# A minibinder against a Lewinellaceae hydrogenase maturation protease

A tyrosine, part aromatic ring and part hydrogen-bond donor, closed a leucine-rich helix in the target, a hydrogenase maturation protease from Lewinellaceae. Every structure and binding outcome described here was computed, not measured.

Target sequence: MKNSNPPSTESGKTGILLIAIGNDLRGDDGLGWALLEKLEQENPFAAETAYRYQLQVEDAGLVAGFDAVVFIDASTEQAGGGYALAPCRPAAAFEFTTHRLNPESVLYLCRELYGKSPKAFTLGISGAFWGLKRGLSKTAQGNLKAAYNGLRQALNSI

Starting binder, 63 residues: DPYLFSANAPPRIRRHIPIVLRLLEILANGGDDADFRRYAAGLSPDDRAFARRVFDDMRAGLQ

Co-folded model of the target and the binder:
């Protein structure tokens, strides 16, 4: 049994993927994961979710299966309102200082490997503390709440 | 990973994923066009053309 929902006319259709990148053991670097955990608890039907420490080449195949993708990460930039949601386009923008792919490179590979170009966005949530602290800082908790409300409004528009 | 190596993916895509992984490895180790050519010498002409395009894009994006 694939789907027990009576109106399963959406069977085989693709939807929205939310990919959160981060590390919940390093202070506010856990913001992206915390956002997805909150969404799953409060509105689990909204989108497919994935948790990552870092993006990898495999993620090009994952994102290829969706109409839209939001890459969610903590940000060191202080955005007005605590978060920034912006369009994300494919680019071969690789960095040697990490073994990580950025969202633009995942989209580039999605296009080059799978011929797919999902509508994509980055959601950066402003963090305030990145050291050896458990959980989110008080500032990050406020920004998480703002980002959650913003994400829910965006999901209604996508 | 099942998303990268799905048996349902077209044969060209299944061949191209390992190529992309190797190109990333070459660049991560500081490889240049000579390193690319040594790797690419064993590829079919079509796969070599794909690899050349992607390698050049990746190198240009390093700046």
């Amino acid at each position: 049994m694939k789907n027990s929902n009576p109106p399963s006319t959406e069977s085989g259709k693709t939807g929205i993927l939310l990919i959160a990148i981060g590390n919940d053991l390093r202070g506010d670097d856990g913001l992206g994961w915390a956002l997805l955990e909150k969404l799953e608890q409060e509105n689990p039907f909204a989108a497919e979710t994935a948790y990552r420490y870092q993006l990898q080449v495999e993620d090009a195949g994952l994102v290829a299966g969706f109409d839209a993708v939001v890459f969610i990460d903590a940000s060191t930039e202080q955005a007005g309102g605590g978060y920034a949601l912006a369009p994300c386009r494919p680019a071969a923008a690789f960095e040697f200082t990490t073994h990580r792919l950025n969202p633009e490179s995942v989209l580039y590979l999605c296009r080059e490997l799978y011929g797919k170009s999902p509508k994509a966005f980055t959601l950066g949530i402003s963090g305030a503390f990145w050291g050896l602290k458990r959980g989110l800082s008080k500032t990050a908790q406020g920004n998480l709440k703002a980002a959650y409300n913003g994400l829910r409004q965006a999901l209604n528009s996508i | 990973d099942p998303y990268l190596f799905s048996a349902n993916a077209p044969p060209r895509i299944r061949r191209h994923i390992p190529i992309v992984l190797r190109l990333l490895e070459i660049l991560a180790n500081g490889g240049d066009d000579a390193d690319f050519r040594r790797y690419a010498a064993g590829l079919s002409p079509d796969d070599r053309a794909f690899a050349r395009r992607v390698f050049d894009d990746m190198r240009a994006g390093l700046q």

All substitutions were in the binder, and each variant was compared with the parent sequence, the best design up to that point.

## The binder's helical faces

The starting design had no reliable placement on the target. V20W with D57E ranked worse. A bulky indole entered helix 2 and an acid in helix 4 grew longer, but the binder remained unplaced, leaving no contacts to explain the decline.

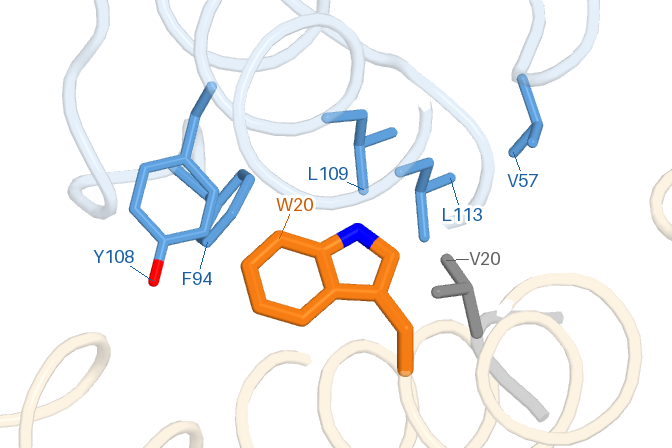
V20W near the target's Val57, Phe94 and Leu109, with the old side chain gray, the new one orange and target residues blue. Only one of the repeated predictions is pictured each time, with dashes for its possible hydrogen bonds; the text counts only contacts that most of the models share.

D1E and L4F left the ranking about the same. Both preserved the chemical character of the amino terminus, and no convincing pose emerged.

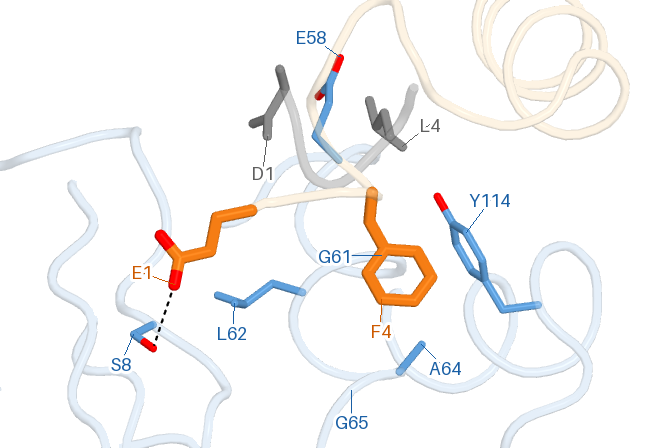
L4F and D1E, with the target's Glu58, Leu62 and Tyr114.

With V54A and D57S, predicted affinity decreased. Helix 4 gave up some hydrophobic bulk and a charge, and the pose remained uncertain.

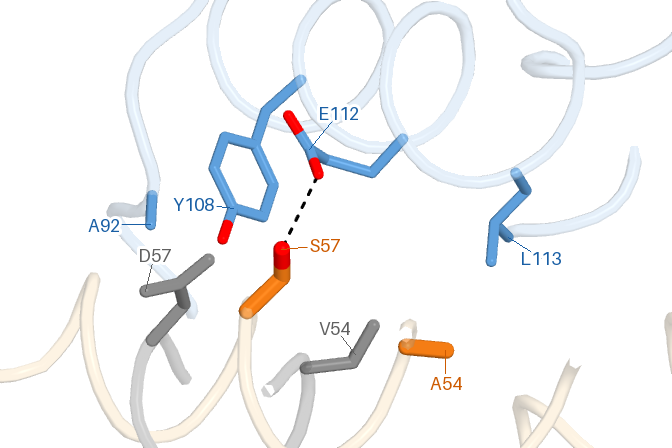
D57S and V54A, with the target's Tyr108, Glu112 and Leu113.

L21F together with F50L made little difference to the rank. Gaining a ring in helix 2 and losing one in helix 4 did not settle the binder.

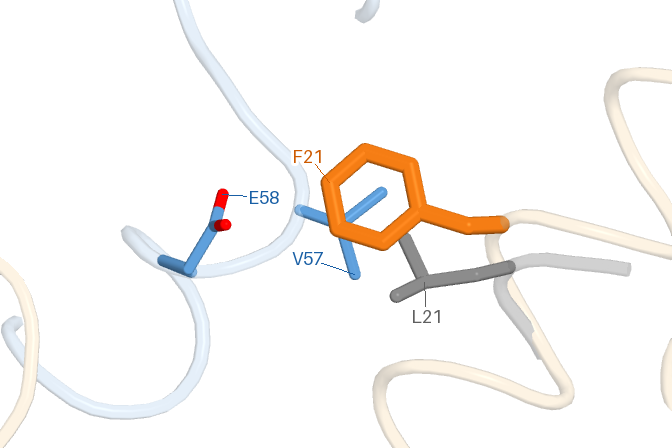
L21F beside the target's Val57 and Glu58.

L27A and L62R also ranked about level with the parent sequence. Here the binder's Ala27 did lie against the target's Phe96, while its Arg62 found no lasting partner. The pair was not retained.

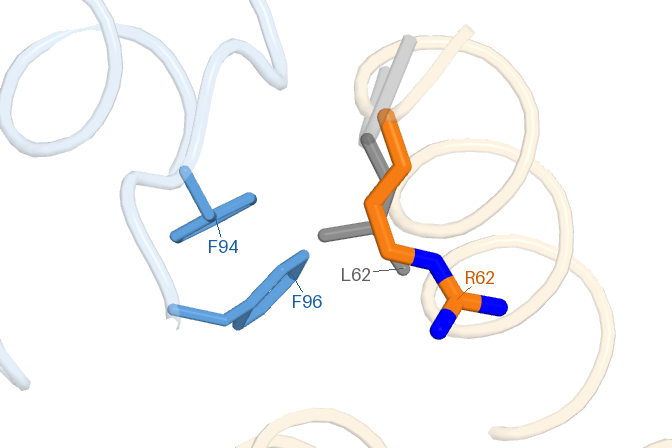
L62R near the target's Phe94 and Phe96.

The variant carrying V20H and L24V ranked worse. It made helix 2 more polar at one position and smaller a turn later, with no dependable pose to show why that mattered.

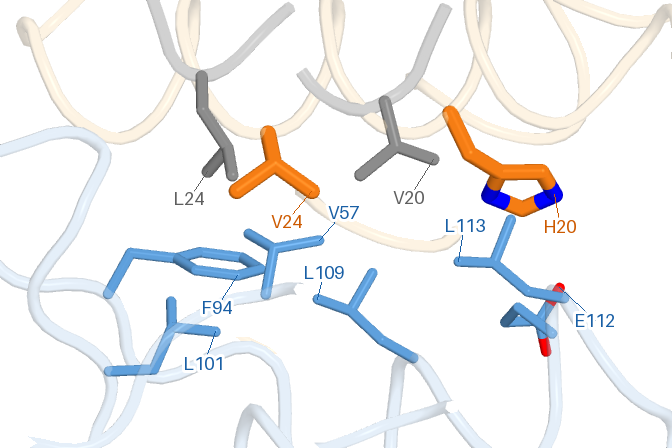
V20H and L24V, with the target's Val57, Phe94 and Leu109.

## Around the target's Glu58 and Ala92

Y3R and L21K brought a large increase in predicted affinity and became part of the parent sequence. The previously unplaced binder now had a defined pose, with its Lys21 lying against the target's Val57 and forming a salt bridge to Glu58. Lysine suited that spot: its methylenes could cover the valine while its amine reached the acid, which neither leucine nor phenylalanine could pair with. The binder's Arg3 made no consistent contact, so Lys21 was the more visible explanation, though neither substitution was tested alone.

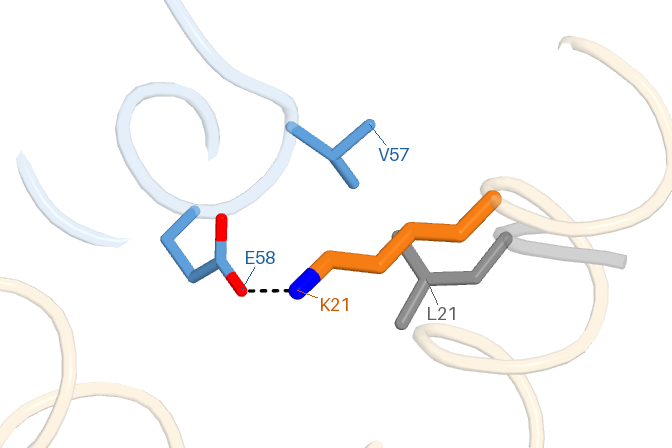
L21K beside the target's Val57 and Glu58.

S6A with G61S ranked better, and both were carried forward. In helix 1, Ser6 had only grazed the target's Glu58, whereas the nonpolar Ala6 nestled against the target's Gly61 and Tyr114. In helix 4, the binder's Gly61 had scarcely reached the target's Ala92, but serine supplied a hydroxyl and hydrogen-bonded to that residue's backbone.

Elsewhere, the binder's Pro2 settled on the target's Gly65 and Phe66, and its Arg3 formed a salt bridge with Glu48, while its Ala28 and Leu62 left the target's Phe94. Better seating of helix 1 and the new hydrogen bond could each have contributed.

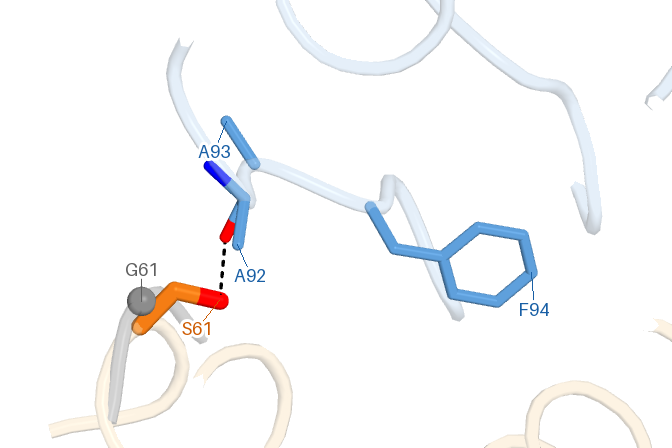
G61S beside the target's Ala92, Ala93 and Phe94.

## The binder's amino terminus

L4V and G42S ranked far worse. Neither position held a steady contact before or after, yet the binder's Pro2 left the target's Gly65 and Phe66, and its Arg3 lost Glu48. The effect was presumably indirect.

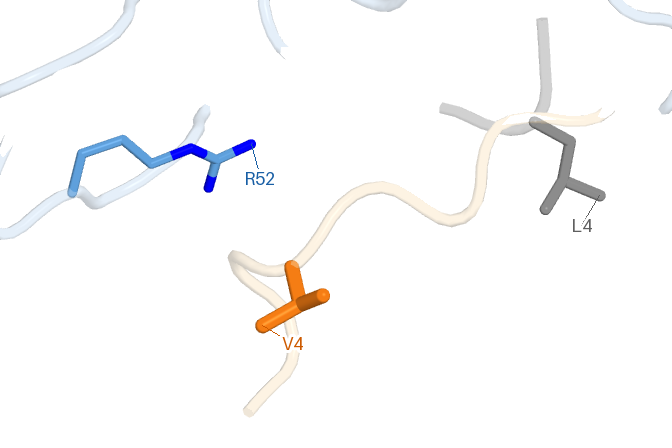
L4V and the target's Arg52, with the old binder laid onto the new pose.

Predicted affinity also fell sharply with D1M and L4V. Again neither position engaged the target, and the same Pro2 and Arg3 contacts vanished, although the binder's Ala28 regained the target's Phe94. The shared L4V was the natural suspect, since β-branched valine favors a helix less than leucine does and may have unsettled helix 1. It was never tested by itself.

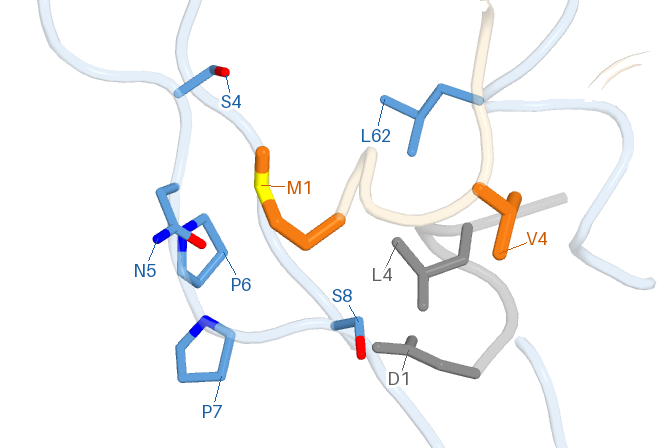
D1M and L4V with the target's Ser4 to Ser8 and Leu62, the old binder laid onto the new pose.

P2R and F5R produced a large decrease in predicted affinity. The binder's Phe5 had rested on the target's Ala64, Gly65, Tyr114 and Lys116, a patch where small residues left room for a flat ring. Arg5 held none of it. The pose shifted, and Arg2 traded proline's packing for a salt bridge to the target's Glu40 and a hydrogen bond to Tyr51. These apparently could not compensate, and the binder's Arg3 and Ala6 lost their partners too.

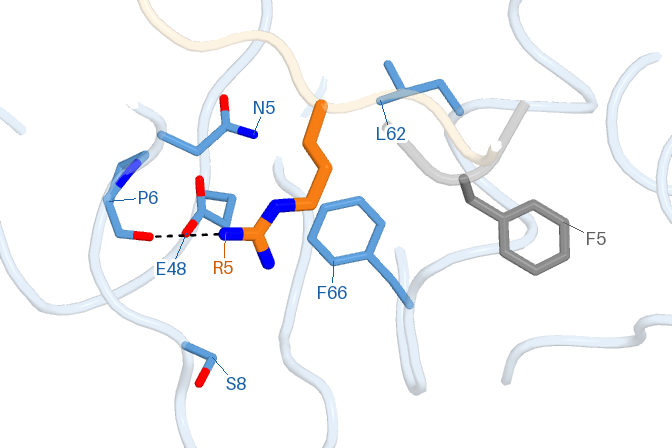
F5R with the target's Glu48, Leu62 and Phe66, the old binder laid onto the new pose.

## Helix 2 and the target's aromatic residues

H16N with L24F left predicted affinity essentially unchanged, and the parent sequence stood. The binder's Asn16 brushed the target's Leu113, as histidine had. Its Phe24 kept leucine's contact with the target's Phe94 and extended to Phe96 and His99. That loop evidently had room for a ring, but the pair brought no net benefit.

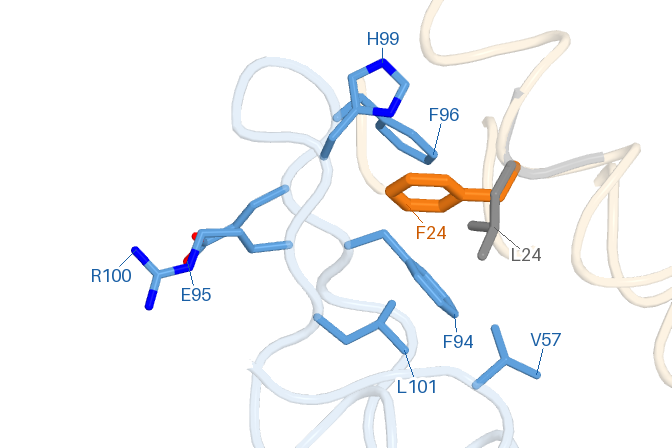
L24F among the target's Phe94, Phe96 and His99.

F5H and I13T ranked much worse. The smaller, more polar His5 lost the patch that phenylalanine had covered, and the binder's Pro2, Arg3 and Ala6 each lost contact with a partner. Thr13 still met the target's Tyr114, as isoleucine had, and added Leu113. Together with the arginine result, this suggested that position 5 needed a hydrophobic ring, although Thr13 may have shared the blame.

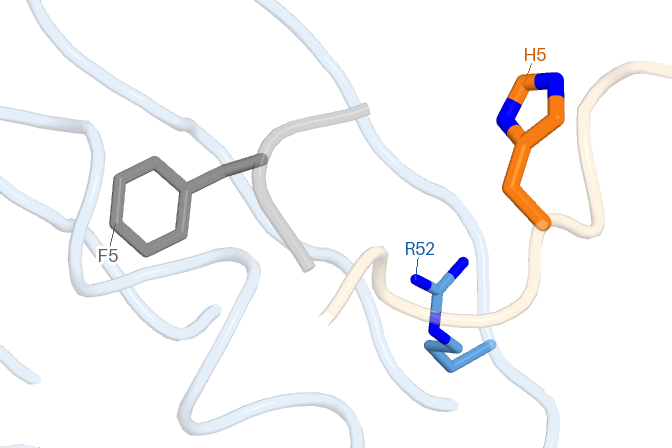
F5H and the target's Arg52, with the old binder laid onto the new pose.

Combining I13H with L24F greatly decreased predicted affinity. His13 kept the contact with the target's Tyr114 and added both packing and a backbone hydrogen bond at Leu113, while Phe24 spread over the aromatic loop as before. The pose moved, however: the binder's Pro2 lost its packing, its Arg3 swapped the target's Glu48 for Glu37 and Tyr51, and its Leu4 met Trp33. Because L24F had been tolerated alongside H16N, His13 was the likelier cause, perhaps fitting only at the expense of helix 1.

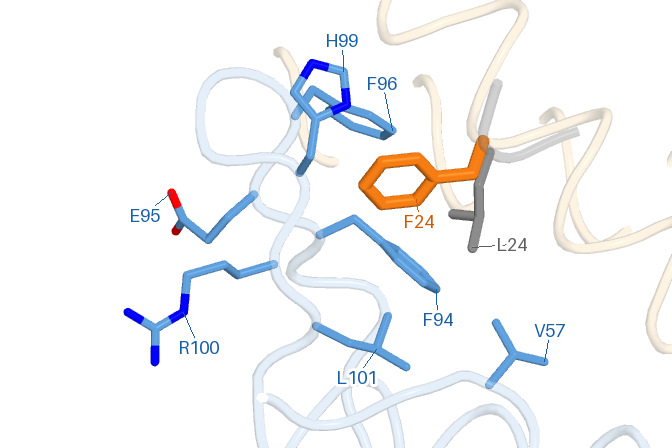
L24F with the target's Val57, Phe94, Phe96 and His99.

## Facing the target's Tyr108 to Leu113

V20I and V54E ranked far below the parent sequence, and the binder could no longer be placed with confidence. Its Val20 had fitted against the target's Val57 and Leu109, while its Val54 had just reached Tyr108. Isoleucine may have crowded the first site, or glutamate may have been unwelcome near the target's Glu112.

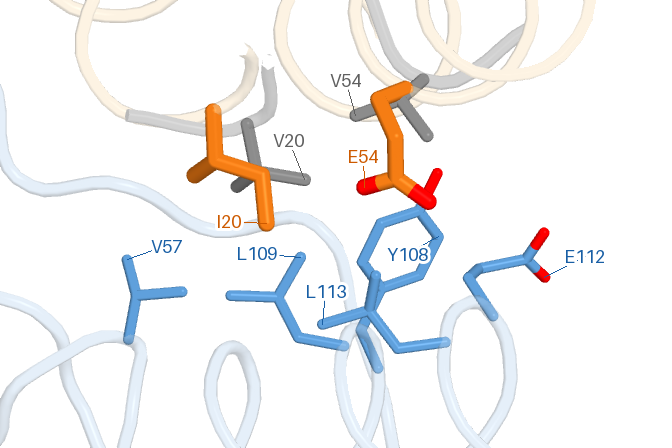
V20I and V54E with the target's Val57, Tyr108, Leu109 and Glu112, the variant laid onto the earlier design's pose.

With R3L and F50S, predicted affinity dropped steeply and the pose again became uncertain. Leucine could not reproduce the salt bridge from the binder's Arg3 to the target's Glu48, and serine lacked the ring that Phe50 had laid against the target's Glu112 and Leu113. Either loss could have been responsible.

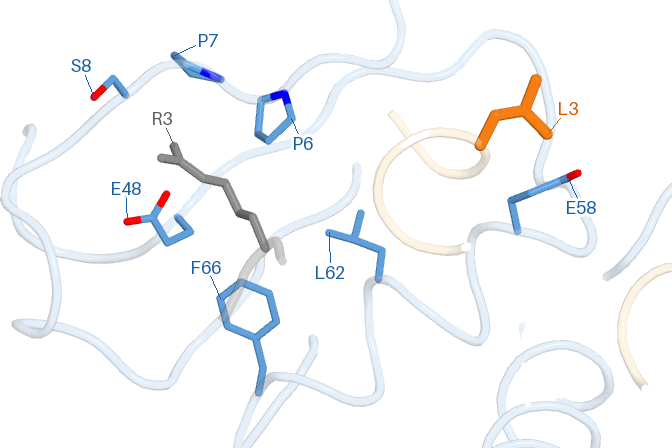
R3L with the target's Glu48, Leu62 and Phe66, the variant laid onto the earlier design's pose.

## What the target wants

The best design carried Y3R, S6A, L21K and G61S. It ranked far better than the start and had a confidently predicted interface.

Final binder: DPRLFAANAPPRIRRHIPIVKRLLEILANGGDDADFRRYAAGLSPDDRAFARRVFDDMRASLQ

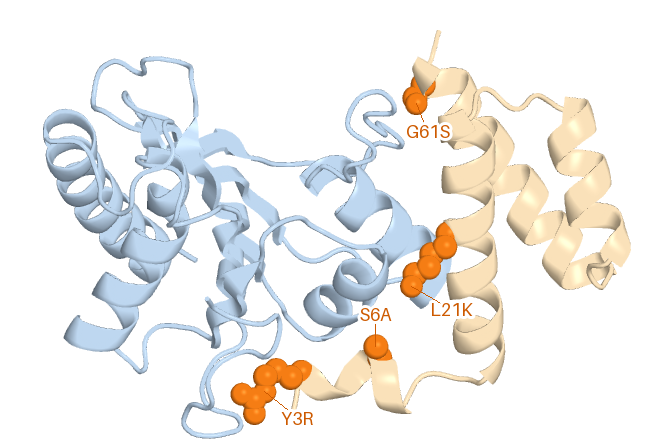
The final complex, with the target pale blue, the binder pale orange and side chains that differ from the start as orange spheres.

The predictions favored a largely hydrophobic interface with well-placed polar partners. The target's Tyr114 gathered the binder's Phe5, Ala6, Ala9 and Ile13, suggesting a hydrophobic ring at position 5, a small nonpolar residue at 6 and an aliphatic one at 13. The binder's Pro2 covered the target's Gly65 and Phe66. Its Ile17 and Val20 met the target's Val57, its Leu24, Leu27 and Leu62 met Phe94 or Phe96, and its Phe50 and Met58 lay along the helix bearing Tyr108.

The target's acids were best matched by long basic side chains on the binder: Arg3 for Glu48, Lys21 for Glu58 and Arg53 for Glu112. The binder's Ser61 hydrogen-bonded to the target's Ala92 backbone, and its Asp57 to Tyr108, despite sitting near the like charge of Glu112.

With the caution that every substitution came in a pair, the predictions argued against polar residues at binder positions 5, 13 and 50, valine at 4, extra bulk at 20 and an acid at 54. Above all, they favored keeping helix 1 seated, since new contacts elsewhere never made up for displacing it.